Scientist: The target is Protein N-acetyltransferase, RimJ/RimL family, from Aureimonas.

Target sequence: MFETPRLLIRPPEPRDFDALLALSRDPQVTQYLDRSSDGEEGTWRRLLAQIGHFQVFGTAMMAVEERGSGRFAGQMGFLHMRRGHGPDFDRDPEAGWTLAGWAQGRGYAREGMEALLAHLGSRRTVAMIDPANAPSLTLAARLGYTPLREARYGERPVQLLERPAPPV

Starting binder: VSFDDFSPKDQKLIKQVQRIFRKWGRKVDKKSKDSSSDGGGSFADAIEEDFTPEEKKVYKRYKKLMKRYRRQ

Here is the predicted structure of the unmutated complex.
């Protein structure tokens, strides 16, 4: 569990289901993510996978709440996936952030990801972002990510990114 | 290859590029809020259009470094 000035960041829990379902139906969220067709079953399976991921790796797409209001703001964190992009991508923690529409444009993703990156330490991390997703690409640059290469994930074009984390 | 495997000179280059990208991200974020176009082209191409000539030189050296690292 993490606190930042405005956020509470915690492991995913079964009670997050309704909030995650709402995210999957928010056009401001789904315009860049392939979650719009998940429905209740897909959302539940994704949540269970995130909970299990945390148990295995100690990292996950963490639940993010706004302090004070207690509103669910979204998810952010690190995944260990087998995307098939090669060893210079698949071997390192993959950063991700997904904010509810109401939480976007407030600096929340930057605030939360900076805290999570600081906790992770000097580990190299990677990211995979839709090339049309200018807000996320801009945030990645602000966090210190640089282009790795263009690739495809299924039928979708993606931008692969890396953040070499120097110790000093 | 971990960050510790880079020479001190290469580590400095990596840090310099990270600063350039942080600066670029702040600039583009302000431009996007002013409803600027997110037109076609790759992310890398869009970045380089906004870099100074000095920043382009630094980034070019970084790209060469990362290509060498991948060949090993």
């Amino acid at each position: 569990m993490f606190e930042t000035p405005r956020l509470l960041i915690r492991p995913p829990e079964p009670r997050d289901f309704d909030a995650l379902l709402a995210l999957s139906r928010d056009p401001q969220v789904t315009q860049y993510l392939d979650r719009s067709s998940d429905g209740e079953e897909g959302t539940w399976r994704r949540l269970l996978a995130q909970i299990g991921h945390f148990q295995v790796f100690g990292t996950a797409m963490m639940a993010v709440e706004e302090r004070g209001s207690g509103r669910f703001a979204g998810q952010m964190g690190f995944l260990h996936m087998r995307r098939g992009h090669g060893p210079d991508f698949d071997r390192d923690p993959e950063a991700g952030w997904t904010l509810a529409g109401w939480a976007q444009g407030r600096g929340y993703a930057r605030e939360g990801m900076e805290a999570l990156l600081a906790h992770l330490g000097s580990r190299r991390t990677v990211a995979m972002i839709d090339p049309a997703n200018a807000p996320s690409l801009t945030l990645a640059a602000r966090l210190g990510y640089t282009p790795l290469r263009e690739a495809r994930y299924g039928e979708r074009p993606v931008q692969l990114l890396e953040r070499p984390a120097p110790p000093v | 290859v971990s960050f510790d495997d880079f020479s001190p000179k290469d580590q400095k280059l990596i840090k310099q590029v990270q600063r350039i990208f942080r600066k670029w991200g702040r600039k583009v974020d302000k431009k996007s809020k002013d409803s600027s176009s997110d037109g076609g082209g790759s992310f890398a191409d869009a970045i380089e259009e906004d870099f100074t000539p000095e920043e382009k030189k630094v980034y070019k050296r970084y790209k060469k470094l990362m290509k060498r690292y991948r060949r090993q």

Colleague: The structures and outcomes here are all computed predictions, not laboratory measurements.

Scientist: The first mutant has F21M in the binder's first helix and S42T in a loop. What happens?

Colleague: The starting binder has no reliable placement, so neither old residue has known contacts. The mutant ranks about the same and is equally unsettled. The start remains the current lead.

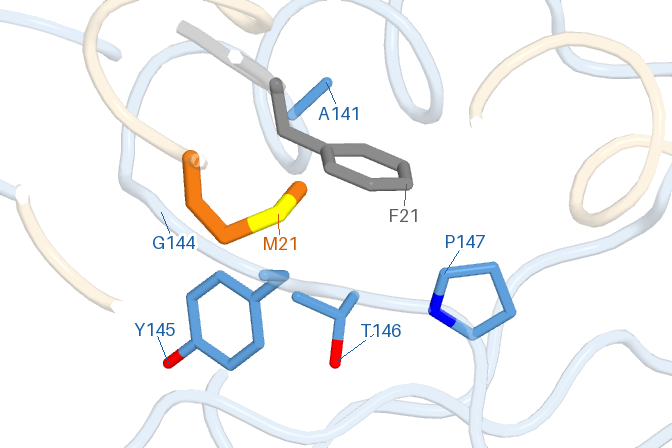
F21M near target A141, G144 and T146, with old side chains gray, new ones orange and target residues blue. The close-ups each come from a single predicted structure, whose polar contacts are dashed; some don't hold up in repeat predictions, and the text doesn't count them.

Scientist: What about V1M and S36L, both in loops, with no established partners?

Colleague: That mutant ranks lower. Both side chains grow, but without a dependable pose, contacts cannot explain the result.

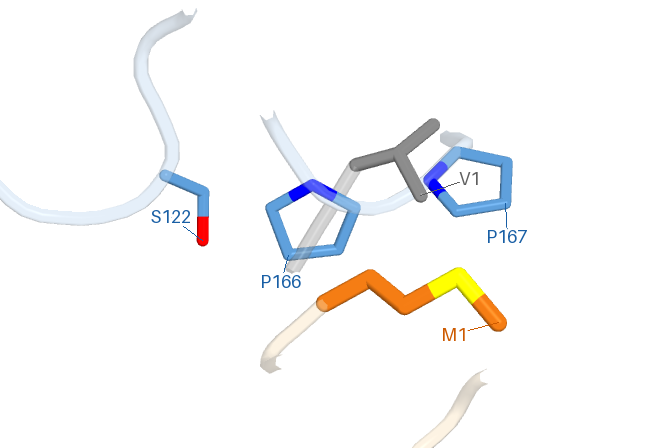
V1M near target S122, P166 and P167, with the old binder overlaid on the new pose.

Scientist: And W24F in the first helix with L65I in the third?

Colleague: The predicted effect is negative. Both positions stay hydrophobic, and neither can be placed against the target before or after.

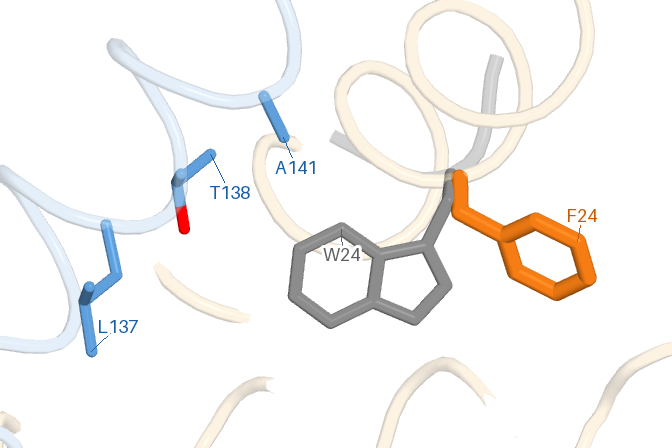
W24F near target L137, T138 and A141.

Scientist: How do K15R and D29T fare in the first helix?

Colleague: They give a predicted loss. One keeps a positive charge and the other removes a negative one, but the placement is still too uncertain to say why.

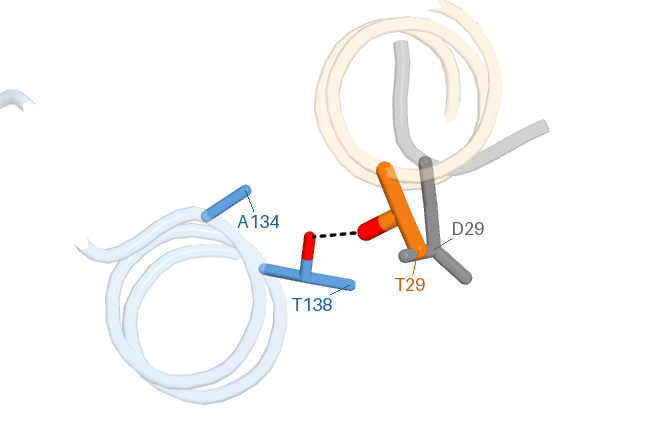
D29T near target A134 and T138, with the old binder overlaid on the new pose.

Scientist: Suppose that helix gets G25E and D29I instead?

Colleague: It ranks worse, again without a trustworthy pose. None of the edits so far is kept.

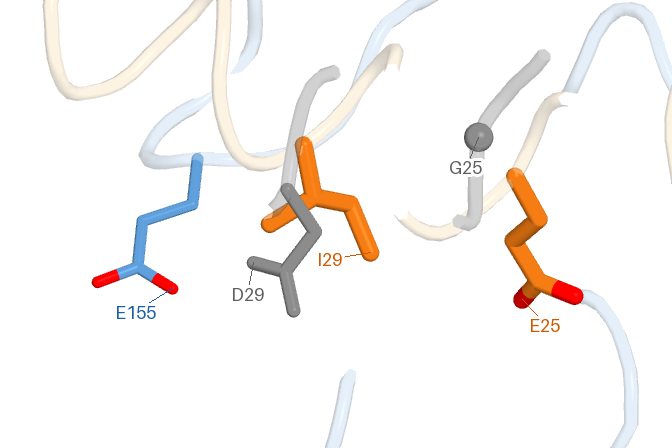
D29I and G25E with target E155, the old binder overlaid on the new pose.

Scientist: What of F21I with R70A in the third helix, also with no contacts to go on?

Colleague: The predicted gain is large, and this becomes the current lead. The binder now has a defined position, with I21 against target G144, T146 and P164, and A70 against target D88. Compact isoleucine may fit that surface better than a phenyl ring, though the edits arrive together and neither can take the credit alone.

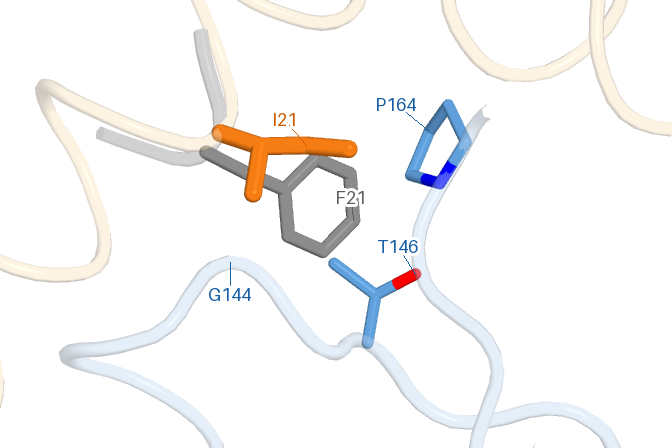
F21I near target G144, T146 and P164, with the old binder overlaid on the new pose.

Scientist: Binder Y59 rests on and hydrogen-bonds to target T146. Binder Y69 hydrogen-bonds to target D92 and, through its backbone, R91. What do Y59V and Y69A do?

Colleague: Predicted binding is far weaker, and the pose becomes uncertain. Both edits remove a ring and a hydroxyl, so either could have released an anchor.

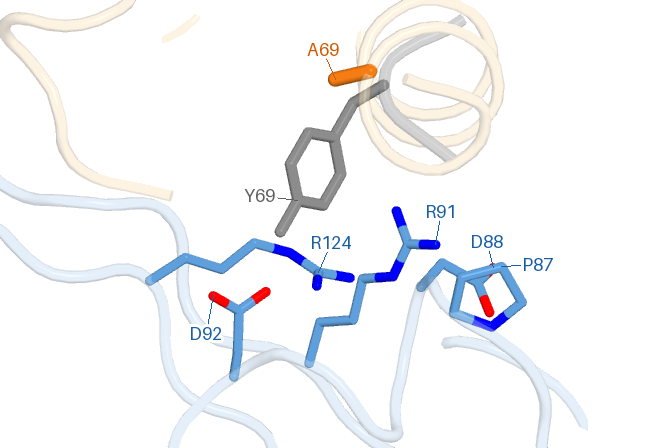
Y69A near target D88, R91 and D92.

Scientist: How about I21M and Y62E? Binder I21 touches target G144, T146 and P164, while Y62 lies against P164 and E162, hydrogen-bonding to the latter.

Colleague: The mutant ranks far lower. M21 keeps the same partners, but binder E62 loses the hydrogen bond and puts negative charge beside target E162, a likely source of repulsion. Binder K63 picks up target T146 and E162, while Q18, A44 and I47 lose packing contacts.

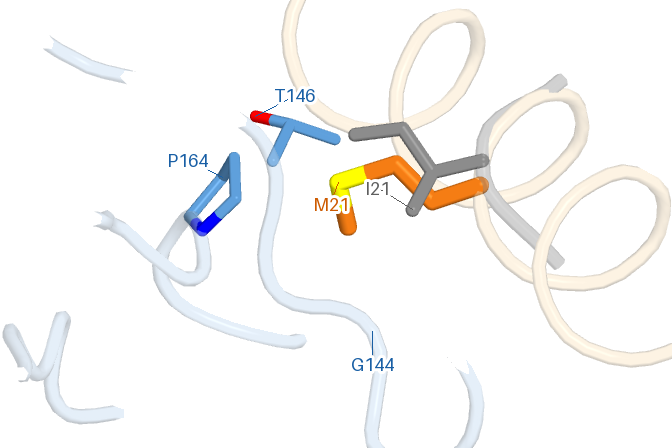
I21M near target G144, T146 and P164.

Scientist: Binder W24 covers target A141 and T146, and D29 forms a salt bridge with target R142. What follows from W24V and D29Y?

Colleague: A large predicted loss, with no reliable pose left. Valine offers much less surface than tryptophan, and tyrosine cannot balance arginine's charge. Both may contribute.

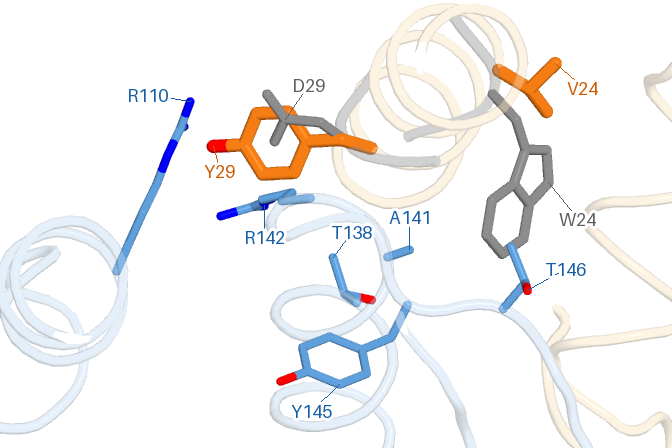
D29Y and W24V near target A141, R142 and T146, overlaid on the earlier pose.

Scientist: And V28I with Y59F? Binder V28 touches target A141, and Y59 has its bond to T146.

Colleague: The predicted effect is strongly negative, and the placement dissolves. Phenylalanine keeps the ring without the hydroxyl, suggesting the hydrogen bond matters, though isoleucine could also crowd position 28.

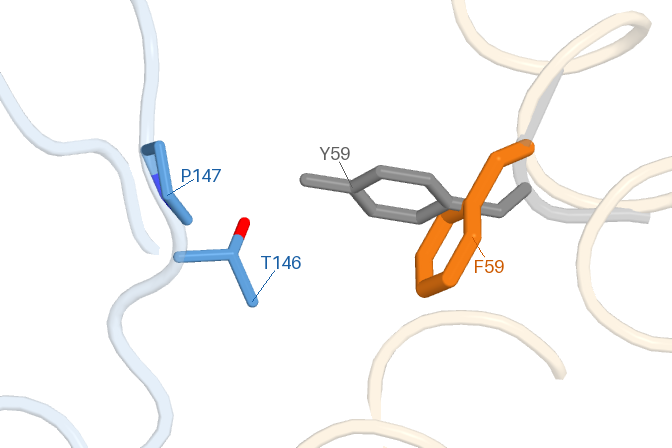
Y59F near target T146 and P147, overlaid on the earlier pose.

Scientist: What if Y59H comes with K63Y? Those residues hydrogen-bond to target T146 and the P147 backbone, respectively.

Colleague: That ranks far worse and also loses its pose. Both replacements can donate hydrogen bonds, but perhaps lack the reach or angle this target strand needs.

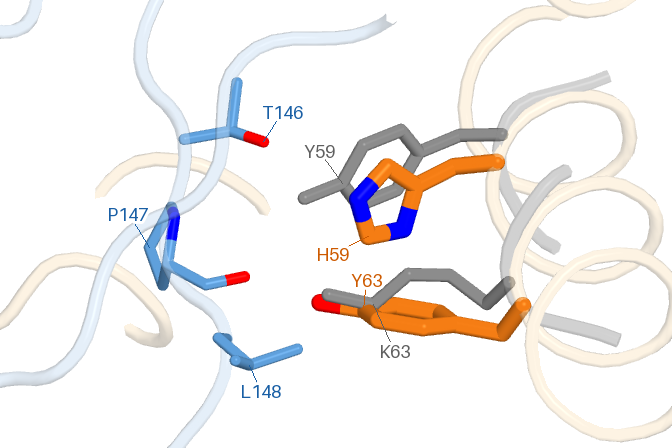
K63Y and Y59H near target T146, P147 and L148, overlaid on the earlier pose.

Scientist: In the second helix, binder F43 contacts target L137, A141, P147 and L161, and A44 touches P147. How do F43L and A44E compare?

Colleague: Predicted binding is stronger, so both join F21I and R70A in the current lead. L43 retains only target L137 and P147, and E44 still touches P147. The smaller leucine may let the helix settle more comfortably, but the contacts show no clear cause, and the glutamate could be responsible.

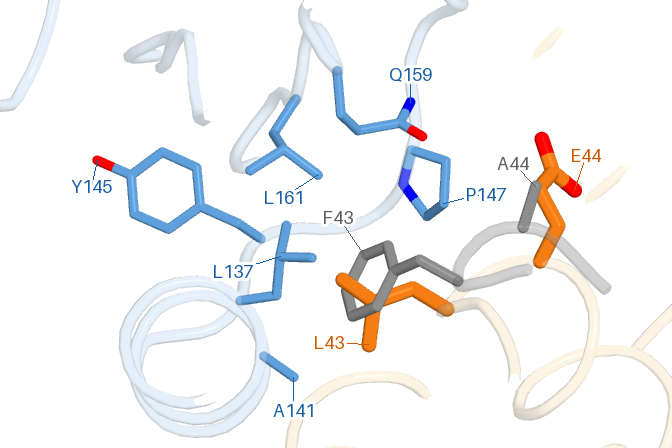
F43L and A44E near target L137, A141, P147 and L161.

Scientist: Binder V28 now meets target T138 and A141, with A70 on D88. What about V28M and A70R?

Colleague: This ranks lower. M28 keeps A141 but loses T138. R70 gains a salt bridge to D88, yet also approaches target R149, whose positive charge may offset the benefit.

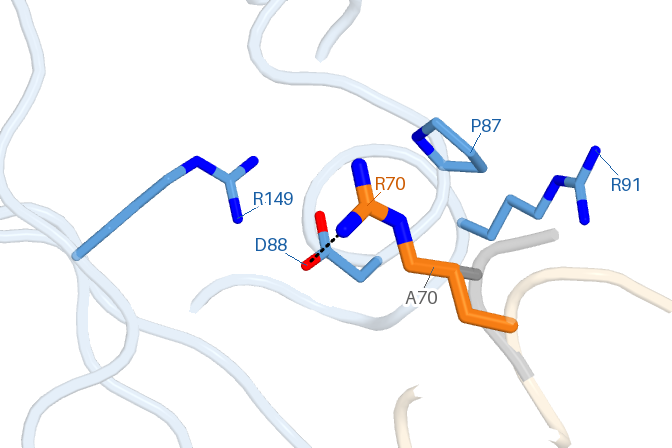
A70R near target D88, R91 and R149.

Scientist: And pairing A70R, by D88, with K33E? Binder K33 sits near the like charge of target R110.

Colleague: The result is a predicted loss. E33 escapes that repulsion but finds no steady partner. R70 again bridges to D88 and nears R149, while binder R26 comes close to target R142, another potentially unfavorable positive pair.

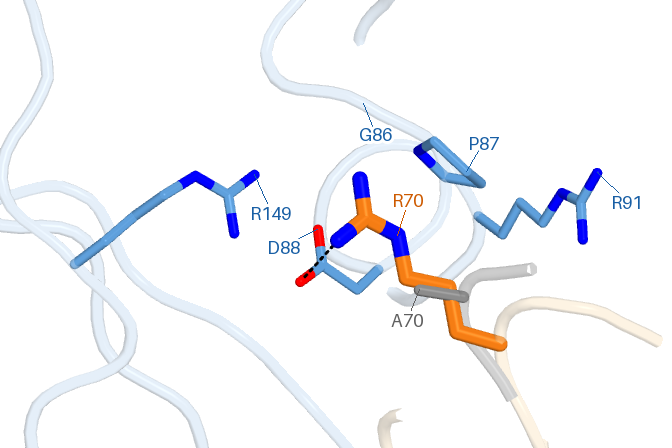
A70R near target P87, D88 and R149.

Scientist: What about that same A70R with S36L, at a loop serine without steady target contact?

Colleague: Predicted binding is weaker. L36 finds no lasting partner, and binder L43 gains target A141. R70 touches D88 with neither the salt bridge nor the approach to R149, so repulsion cannot explain every arginine result. Its bulk may be the shared problem.

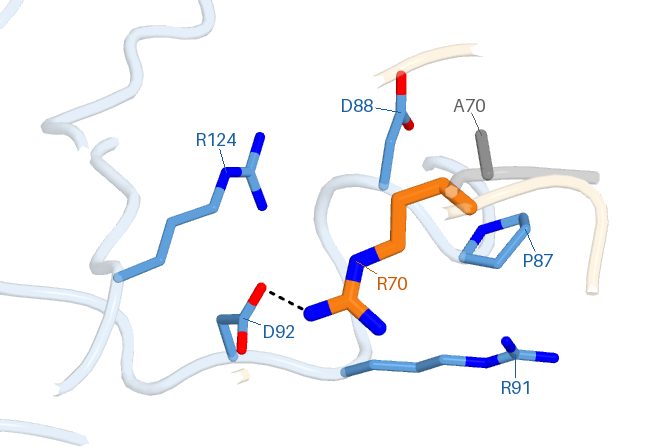
A70R near target D88, R91 and D92.

Scientist: Binder S2 only grazes target S122, R123 and A165. What does S2T do alongside S36L at the free loop position?

Colleague: The ranking is essentially unchanged, so the current lead stays. T2 sits more firmly against S122 and R123, and L36 remains unengaged. That tolerance of S36L points toward A70R as the cost in the previous mutant.

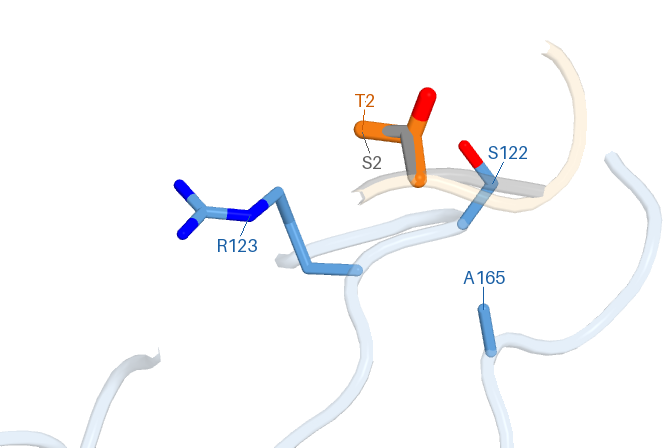
S2T near target S122, R123 and A165.

Scientist: What about W24N and Y59T? Both old rings lie on target T146, with W24 also touching A141 and Y59 supplying a hydrogen bond.

Colleague: The predicted loss is large, and the pose is no longer dependable. Short polar side chains probably cannot fill the space those rings occupy.

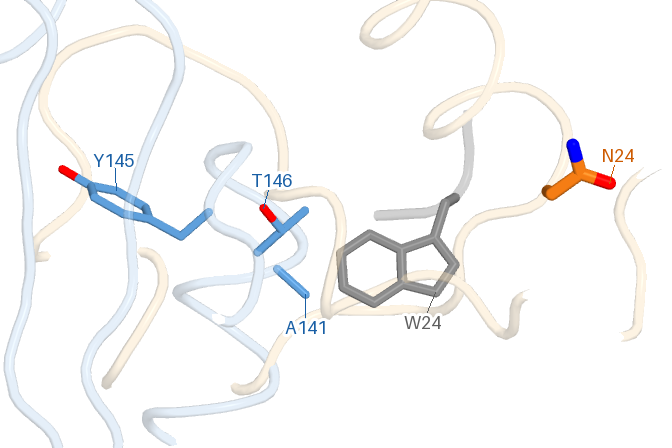
W24N near target A141, Y145 and T146, overlaid on the earlier pose.

Scientist: And S2T, at that lightly touching serine, with S37A, where the loop has no steady partner?

Colleague: There is no clear predicted change, and neither is kept. T2 again settles against target S122 and R123, while A37 stays unengaged. The added contact seems to offer little.

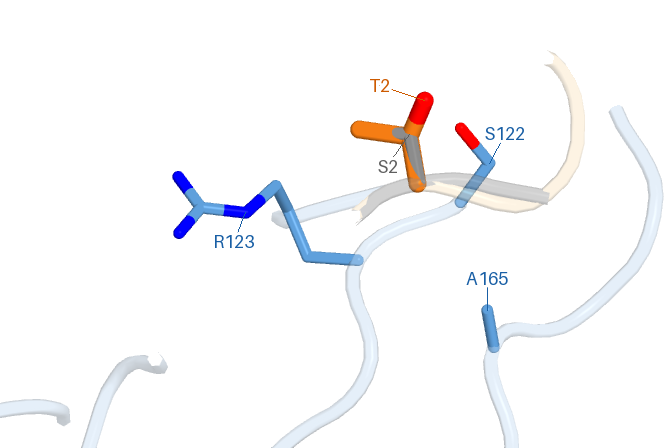
S2T near target S122, R123 and A165.

Scientist: Binder G25 brushes target A141 and R142, and L43 contacts L137 and P147. How do G25A and L43W fare?

Colleague: They rank far lower. A25 presses on R142, and W43 adds target A140, A141, T146 and L161. Binder S32 gains a hydrogen bond to R142, but R26 loses its contact there and V28 loses T138. Extra bulk at either edited position may displace the first helix, so more contact need not mean a better fit.

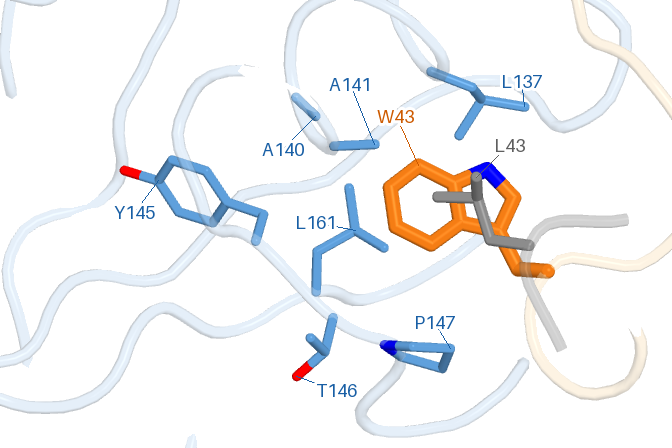
L43W near target L137, A141, P147 and L161.

Scientist: Which design ranks highest overall?

Colleague: The one carrying F21I, F43L, A44E and R70A. It ranks far above the start and has a confidently predicted interface.

Final binder: VSFDDFSPKDQKLIKQVQRIIRKWGRKVDKKSKDSSSDGGGSLEDAIEEDFTPEEKKVYKRYKKLMKRYARQ

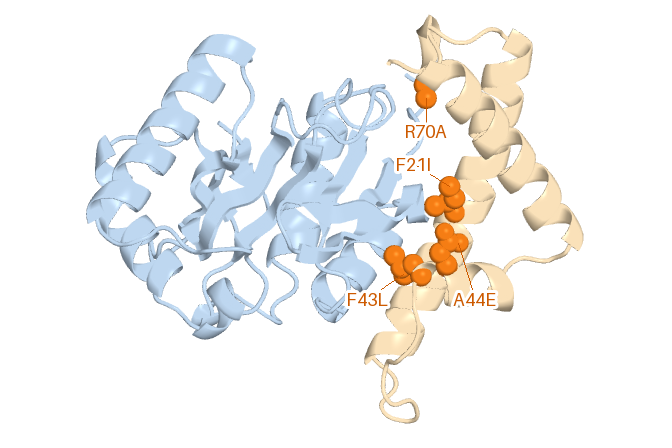
The final complex, with the target pale blue, the binder pale orange and side chains changed from the start as orange spheres.

Scientist: So what does this target want from a binder?

Colleague: The predictions favor close hydrophobic packing around target A141, T146, P147 and P164, supplied by binder I21, W24, V28, L43 and I47. Around that, they favor polar partners: binder Y59 for target T146, Y62 for E162, K63 for the P147 backbone, Y69 for D92, and acidic D29 for R142. Small alanine suits position 70, glutamate is accommodated at 44, and the tested edits at 2, 36 and 37 offer little.

They disfavor replacing Y59, shrinking W24, placing an acid beside target E162, restoring arginine at 70, and adding bulk at 25 and 43 together. Because every mutant pairs edits, these preferences for individual positions remain inferences.